Mutations in a minibinder against a DUF2141 domain protein

The binder covered a surface made mostly of loops, with phenylalanines from neighbouring strands and a mix of hydrophobic and charged side chains. The target was a DUF2141 domain-containing protein from Bacteroidota, possibly just one domain of it. All structures and effects on binding were computed, and none was measured.

Target sequence: MLTISYAHAQETQINITGIKSVKGKIVLSLFKNSQAFDKEQPYKSFVFDKNDLVNGALTVTIKVETGTYGIALLDDENSNGKMDKSFIGIPKEGFGFSDFYLEKLKKPAFDDFKVDLKAAHNKVAIRVKYL

Starting binder sequence: DELEREIIYLLMRELNRLIMKGVKEEEEFSGEEELLKFAVRRFVREAAKKGVSRRDALRIGLKYMRRKGNPMFNDVIRVVERMLQ

Folding the sequences together gives this model.
Amino acid sequence: MLTISYAHAQETQINITGIKSVKGKIVLSLFKNSQAFDKEQPYKSFVFDKNDLVNGALTVTIKVETGTYGIALLDDENSNGKMDKSFIGIPKEGFGFSDFYLEKLKKPAFDDFKVDLKAAHNKVAIRVKYL
Amino acid sequence: DELEREIIYLLMRELNRLIMKGVKEEEEFSGEEELLKFAVRRFVREAAKKGVSRRDALRIGLKYMRRKGNPMFNDVIRVVERMLQ
């Protein structure tokens, strides 16, 4: 009998909905705990284009180890890396959180949107909201 | 008007900051309304740097938020309305 042991980064499917435009990029930031989220110290970040956007929906895949994470989404429609400087125009920055839809103008707690990613198939939903 | 668009940008930036960054620890607040007041005051200070009065900045922001019809603006609209009296 073969015993196979892997350091398992598992594929997690992220189903993103409510995206308004193909412009810009989607940035996902993963946080391991409340302190990391409060201090804006993501464990990993992933960037996706929106080329496959269909009816405001986009499915992406990330690879991370099993564990508890909070996943925050930024729809960086202006994608120039200069979000709060001399850029002219009204920003269309969208935001979202794993399995949690924010209803108030405040930063959520990590516990509001934390998800457990396991060895099995993982699926996470993020609904994008714009101000 | 380009200046008006810049003022709206400042407001939206400060409201997005509440969601993504929160507030600094030493600026603790006991309620949601106080957080919104803090964000609106920061917006007004930034608008002043562009030569726009407190009253004009608040009016521009209020007009925009009312036109958008986004329910997330409901509480901040009330805060701005009270600040304008």

The helical, 85-residue binder met the target mainly through its first and fourth helices. Each candidate was made from the best design up to that point, called the working design, and compared with it.

The first candidate changed tyrosine 9 to histidine in the first helix, where the tyrosine rested against target Pro91. Under this mutation, predicted binding was essentially unaffected, and the starting design stayed. His9 made no lasting contact, which suggested that the proline contact contributed little.

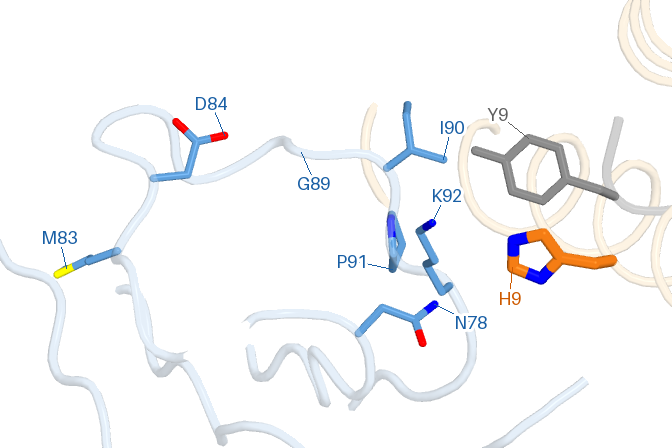
Tyrosine 9 to histidine near target Gly89, Ile90 and Pro91, with the old side chain gray, the new one orange and target residues blue. Dashes in these pictures mark polar contacts in a single prediction; the text goes by what most predictions agree on, which may be fewer bonds.

Next came asparagine 70 to serine, at a loop residue that hydrogen-bonded to the backbone of target Tyr130. The substitution was about neutral for predicted affinity and was not kept. The shorter serine lost the bond, as binder Asp75 lost its salt bridge to target Lys104, so neither seemed essential.

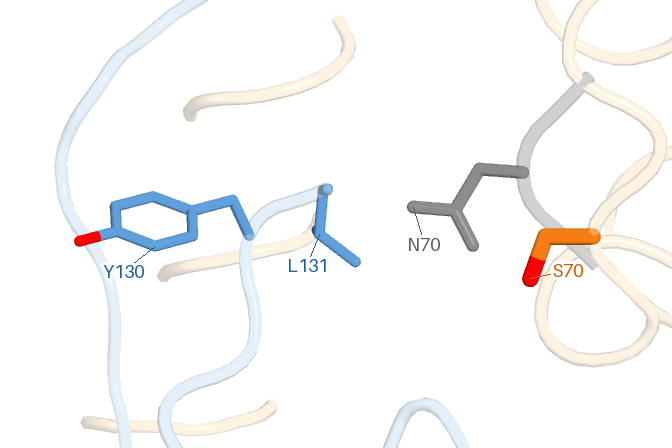
Asparagine 70 to serine beside target Tyr130 and Leu131.

Leucine 15 to isoleucine altered a first-helix residue lying against target Leu105. For this binder, the mutation was predicted to hinder binding, and leucine stayed. Ile15 still met Leu105, but binder Ile19 and Met72 lost target Phe97 and Phe95, respectively. Branching next to the backbone may have disturbed the seating of the helix.

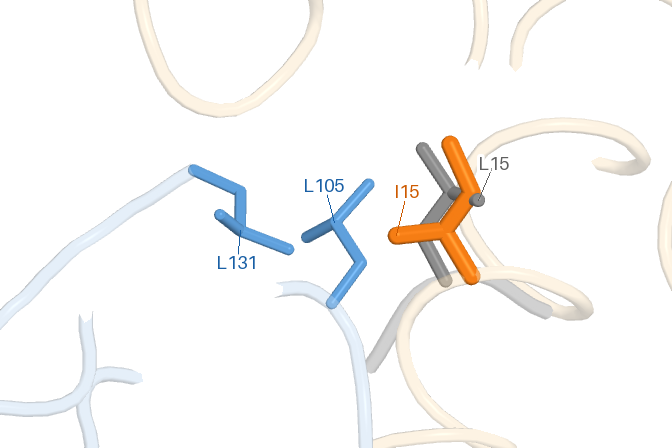
Leucine 15 to isoleucine with target Leu105 and Leu131.

Methionine 20 to leucine came with lysine 21 to valine, at the end of the first helix. The methionine touched target Phe95, and the lysine formed a salt bridge with target Glu40. With both swapped in, the candidate was a stronger predicted binder and became the working design. Leu20 kept Phe95, while Val21 gave up the salt bridge and made a backbone hydrogen bond to target Lys107. That bond may have outweighed an exposed charge pair, though neither mutation was tried alone.

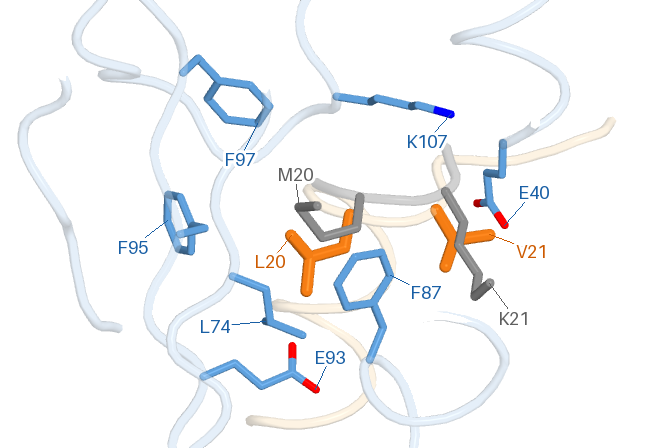
Methionine 20 to leucine and lysine 21 to valine near target Glu40, Phe95 and Lys107.

Tyrosine 9 to histidine was then tried on this background, where the tyrosine still lay on target Pro91. Under it, modelled binding was about the same, and the working design stood. This time His9 kept the proline contact, so either ring could apparently serve.

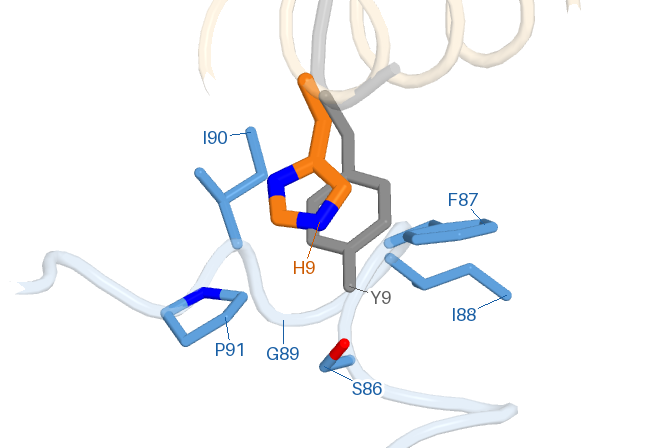
Tyrosine 9 to histidine along the target loop from Ser86 to Pro91.

Arginine 13 to lysine changed a first-helix residue that only grazed target Ile88. The substitution left predicted affinity about level and was not adopted. Lys13 preserved the charge and leaned on target Phe87, a contact with no evident benefit.

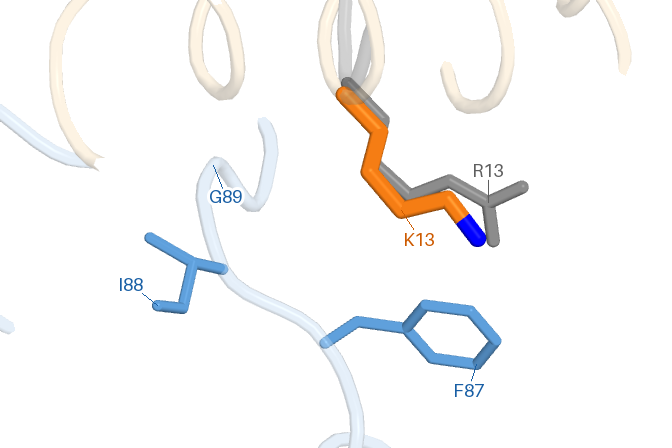
Arginine 13 to lysine near target Phe87, Ile88 and Gly89.

Asparagine 16 to histidine followed, at a first-helix position touching target Leu131. For this binder, it was predicted to help binding, and it entered the working design. His16 kept Leu131, reached target Pro91 and hydrogen-bonded to the backbone of target Glu93, while binder Ile8, Tyr9 and Met12 gained contact with target Ile90. The imidazole probably suited this spot by offering both a flat face for packing and a nitrogen for hydrogen bonding.

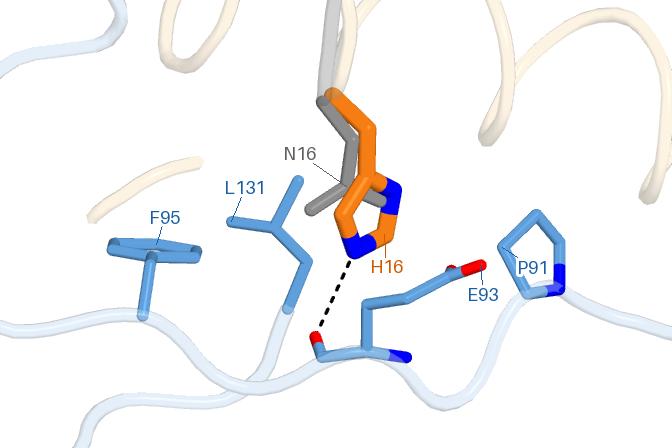
Asparagine 16 to histidine among target Pro91, Glu93, Phe95 and Leu131.

Leucine 18 to threonine altered a first-helix residue whose backbone hydrogen-bonded to that of target Lys107. With threonine swapped in, the design was a weaker predicted binder and was dropped. The backbone bond survived and contacts were even gained elsewhere, so they did not explain the loss. A hydroxyl may have been unwelcome near target Leu105.

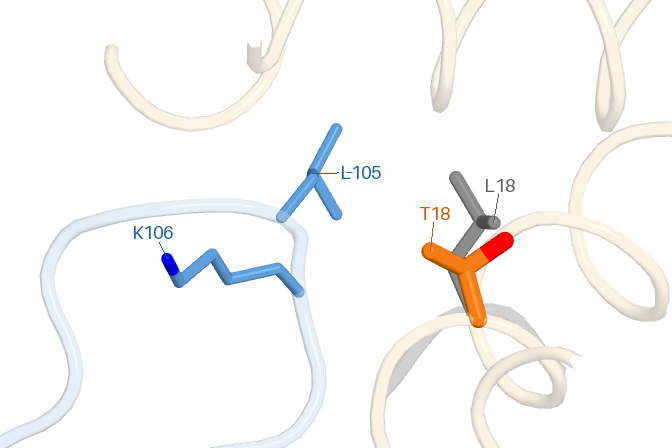
Leucine 18 to threonine beside target Leu105 and Lys106.

Leucine 18 to valine changed the same backbone-bonded residue. Under this mutation, computed binding was roughly unchanged, and leucine remained. Val18 kept the bond and nestled against target Leu105 and Lys106. Valine has nearly threonine's shape, which pointed to polarity as threonine's likely problem.

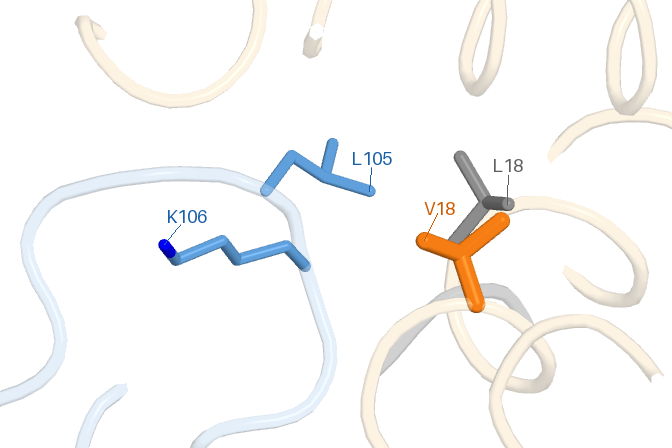
Leucine 18 to valine beside target Leu105 and Lys106.

Leucine 18 to valine was next paired with leucine 20 to isoleucine. Leu18 held the backbone bond to target Lys107, and Leu20 now touched target Leu74. The double substitution sharply reduced predicted affinity and was discarded. Ile20 met target Phe95, but binder residues 18 and 21 both lost their bonds to Lys107. Since Val18 alone had been tolerated, Ile20 or the pairing probably distorted the helix end.

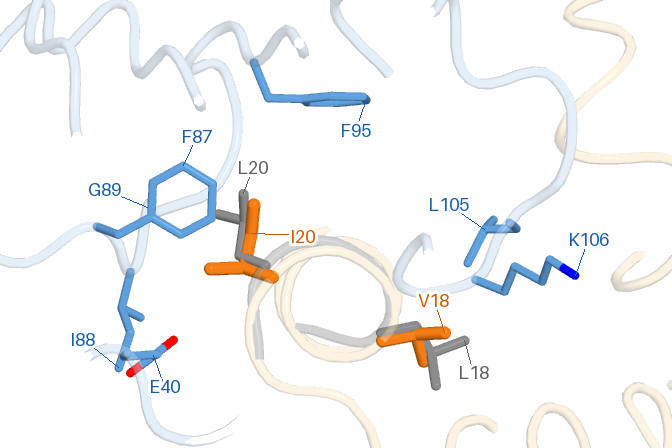
Leucine 18 to valine and leucine 20 to isoleucine near target Phe95, Leu105 and Lys106.

Tyrosine 64 to methionine, in the third helix, replaced a ring resting on target Ile90. For this binder, the change was close to binding-neutral in the model and was not kept. Met64 made no persistent contact, but binder Lys68 gained a hydrogen bond to the backbone of target Leu131, perhaps compensating.

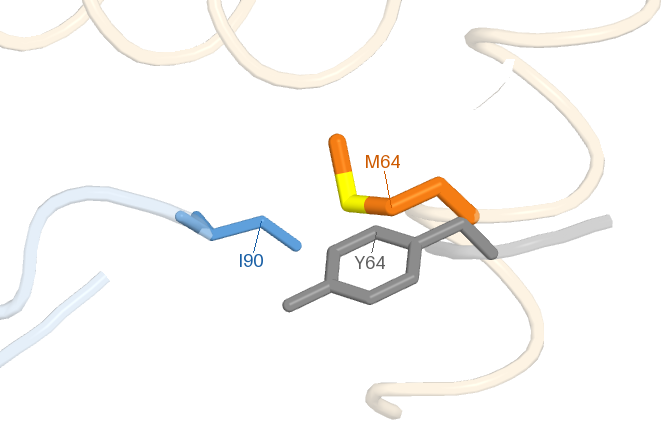
Tyrosine 64 to methionine near target Ile90.

Histidine 16 to methionine came with isoleucine 19 to tryptophan. His16 bonded to the target's Glu93 backbone, and Ile19, in the first helix, sat among target Phe95, Phe97, Leu102, Leu105 and Leu131. With these swapped in, the candidate was a far weaker predicted binder and was dropped. It could not be placed reliably on the target. Tryptophan may have overfilled the hydrophobic pocket, and methionine could not replace the histidine's bond, but the effects were not separated.

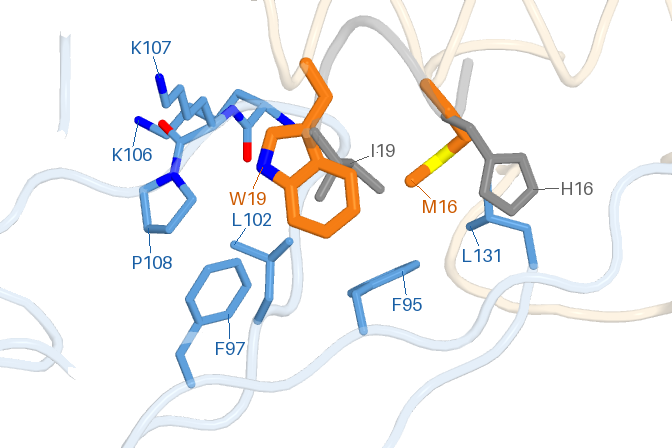
Histidine 16 to methionine and isoleucine 19 to tryptophan, overlaid on the earlier design's pose, near target Phe95, Phe97 and Leu131.

Leucine 18 to methionine and isoleucine 19 to leucine changed the residue bonded to target Lys107 and its neighbour in the pocket. Under the pair, predicted binding was much worse, and neither was kept. Met18 touched target Leu105 but lost the backbone bond. Leu19 gained target Lys106 and no longer reached Phe97 or Leu102, hinting that the pocket selected for shape as well as hydrophobicity, although Met18 may have shared the blame.

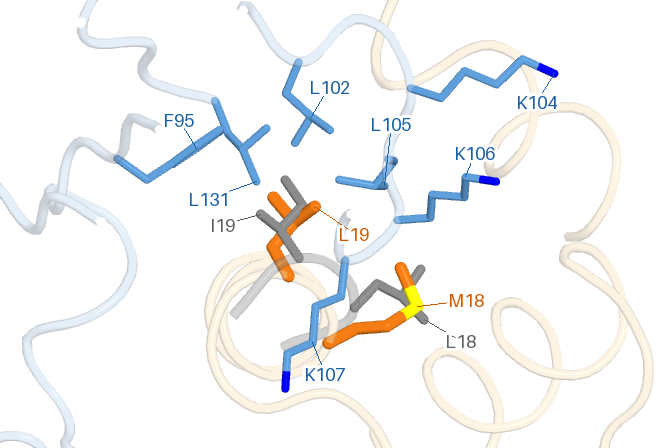
Leucine 18 to methionine and isoleucine 19 to leucine near target Phe95, Leu102, Leu105 and Lys107.

Another candidate combined leucine 15 to phenylalanine, lysine 68 to proline, asparagine 70 to arginine and methionine 72 to lysine. Leu15 touched target Leu105, Lys68 brushed target Leu131, and Asn70 bonded to target Tyr130. Met72, in the fourth helix, lay against target Leu102 through Leu105, Lys129 and Leu131. The substitutions greatly reduced predicted affinity and were discarded. The binder shifted: Phe15 still met Leu105 and Arg70 bonded to the Leu131 backbone, but Pro68 and Lys72 held no stable contact. Putting a positive charge between target leucines and lysines was a plausible cause, as was a helix-breaking proline.

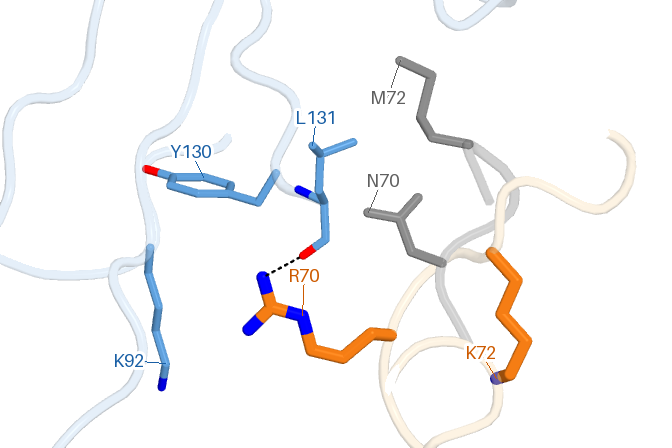
Asparagine 70 to arginine and methionine 72 to lysine near target Lys92, Tyr130 and Leu131, with the old binder overlaid on the new pose.

Tyrosine 9 to histidine and leucine 18 to valine returned alongside phenylalanine 29 to tyrosine, in a loop, and leucine 35 to phenylalanine, in the second helix. Tyr9 lay along target Gly89 to Pro91, Leu18 bonded to target Lys107, and the other two had no regular target contact. For this binder, the set was predicted to help binding, and it became the working design. His9 kept Pro91, Val18 kept its bond and added target Leu105, and Tyr29 stayed off the target. Phe35 reached target Lys106, whose aliphatic stem could suit an aromatic ring. That was a possible source of the gain, but no candidate isolated it.

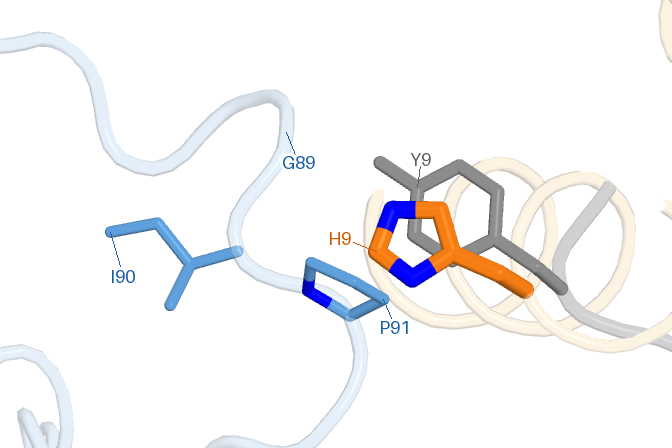
Tyrosine 9 to histidine beside target Gly89, Ile90 and Pro91.

Isoleucine 19 to glutamate changed only the residue in the pocket lined by target Phe95, Phe97 and leucines. With glutamate swapped in, the design was a much weaker predicted binder, so isoleucine stayed. No dependable bound arrangement emerged. Burying a carboxylate among hydrocarbons probably cost more than nearby target lysines could repay.

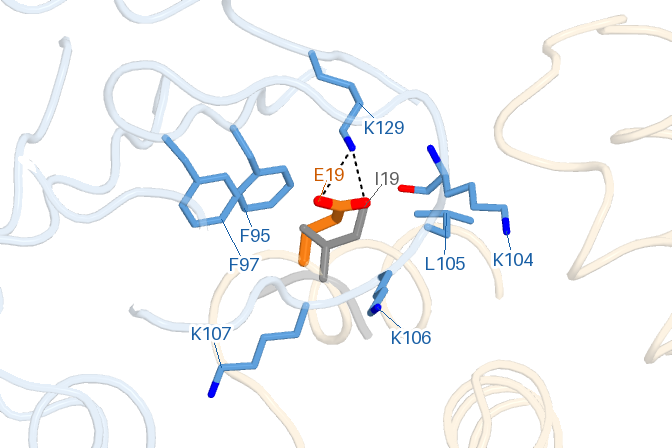
Isoleucine 19 to glutamate near target Phe95, Phe97, Leu105 and Lys107.

Histidine 16 to arginine, isoleucine 19 to valine, valine 21 to lysine and tyrosine 29 to phenylalanine were tried together. His16 bonded to target Glu93, Ile19 filled the pocket, Val21 bonded to target Lys107, and Tyr29 had no lasting partner. Under these mutations, predicted binding was worse, and the working design stood. Arg16 and Lys21 formed salt bridges with target Glu93 and Glu40 in place of the backbone bonds, the smaller Val19 lost target Leu131, and Phe29 remained out of contact. The charge pairs apparently did not make up for those losses.

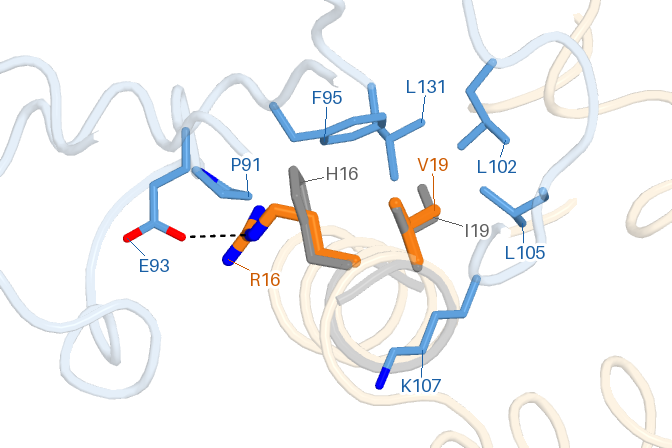
Histidine 16 to arginine and isoleucine 19 to valine near target Glu93, Phe95, Leu105 and Leu131.

Isoleucine 19 to tyrosine came with leucine 20 to glutamine. Ile19 occupied the pocket, while Leu20 only skimmed target Glu40, Leu74, Phe95 and Lys107. The substitutions cut predicted affinity steeply and were not kept. Tyr19 lay outside the pocket along target Leu105 to Lys107, Gln20 made only glancing contact, and binder His16, Val18 and Val21 lost their hydrogen bonds. The ring was probably too large, though glutamine's part was unresolved.

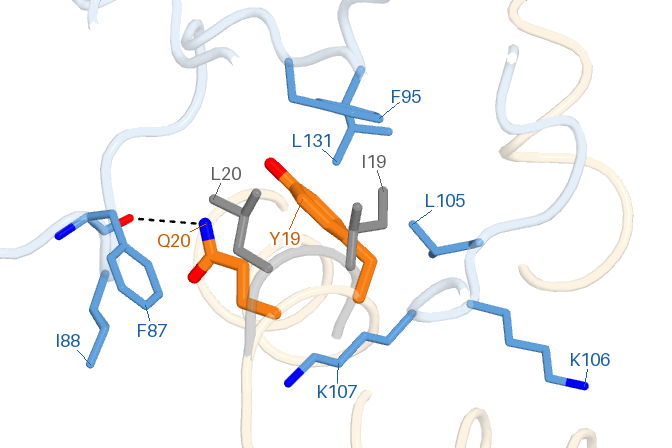
Isoleucine 19 to tyrosine and leucine 20 to glutamine near target Phe95, Leu105, Lys106 and Lys107.

Arginine 13 to lysine was revisited, with the arginine now just brushing target Pro91. For this binder, it was binding-neutral in the model, and arginine stayed. Lys13 touched the proline just as lightly, consistent with a peripheral position.

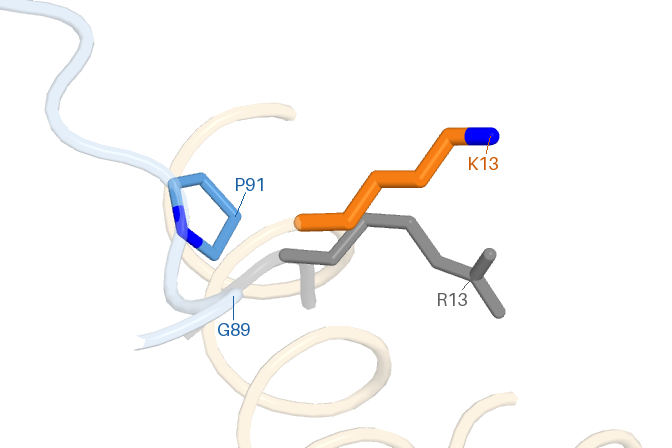
Arginine 13 to lysine near target Gly89 and Pro91.

The best design overall carried His9, His16, Val18, Leu20, Val21, Tyr29 and Phe35 as its changes from the start. Its predicted binding was far better than the starting design's, and its interface was modelled with confidence.

Final binder sequence: DELEREIIHLLMRELHRVILVGVKEEEEYSGEEEFLKFAVRRFVREAAKKGVSRRDALRIGLKYMRRKGNPMFNDVIRVVERMLQ

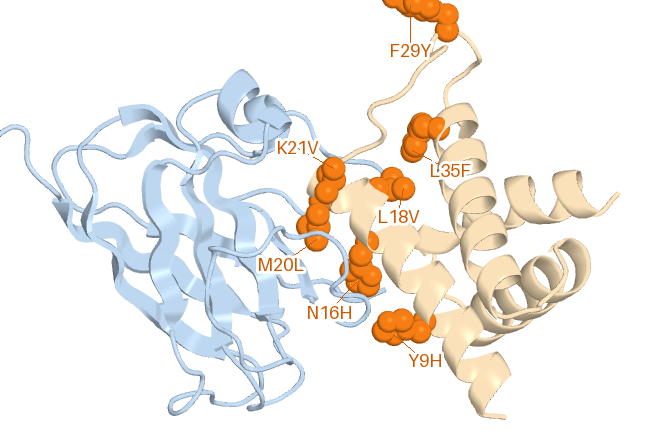
The final complex, with the target pale blue, the binder pale orange and side chains that differ from the start as orange spheres.

The predictions favored an interface centred on binder Ile19, in the target pocket of Phe95, Phe97, Leu102, Leu105 and Leu131. Every candidate that replaced it fared worse, although only glutamate was tested alone. Around it, they favored leucine at binder position 15 against target Leu105, histidine at 16 to combine packing with a bond to the target's Glu93 backbone, and nonpolar valine or leucine at 18. Leu20 and Val21 did well together, with the backbones of residues 18 and 21 bonded to target Lys107. On less direct evidence, the predictions also favored the flexible, hydrophobic Met72 and an aromatic Phe35 against target Lys106. Binder positions 9, 13, 64 and 70 tolerated the replacements tried.

The predictions disfavored charge or bulky rings at binder position 19, threonine at 18, isoleucine at 15 and probably at 20, and trading backbone hydrogen bonds and close packing for surface salt bridges.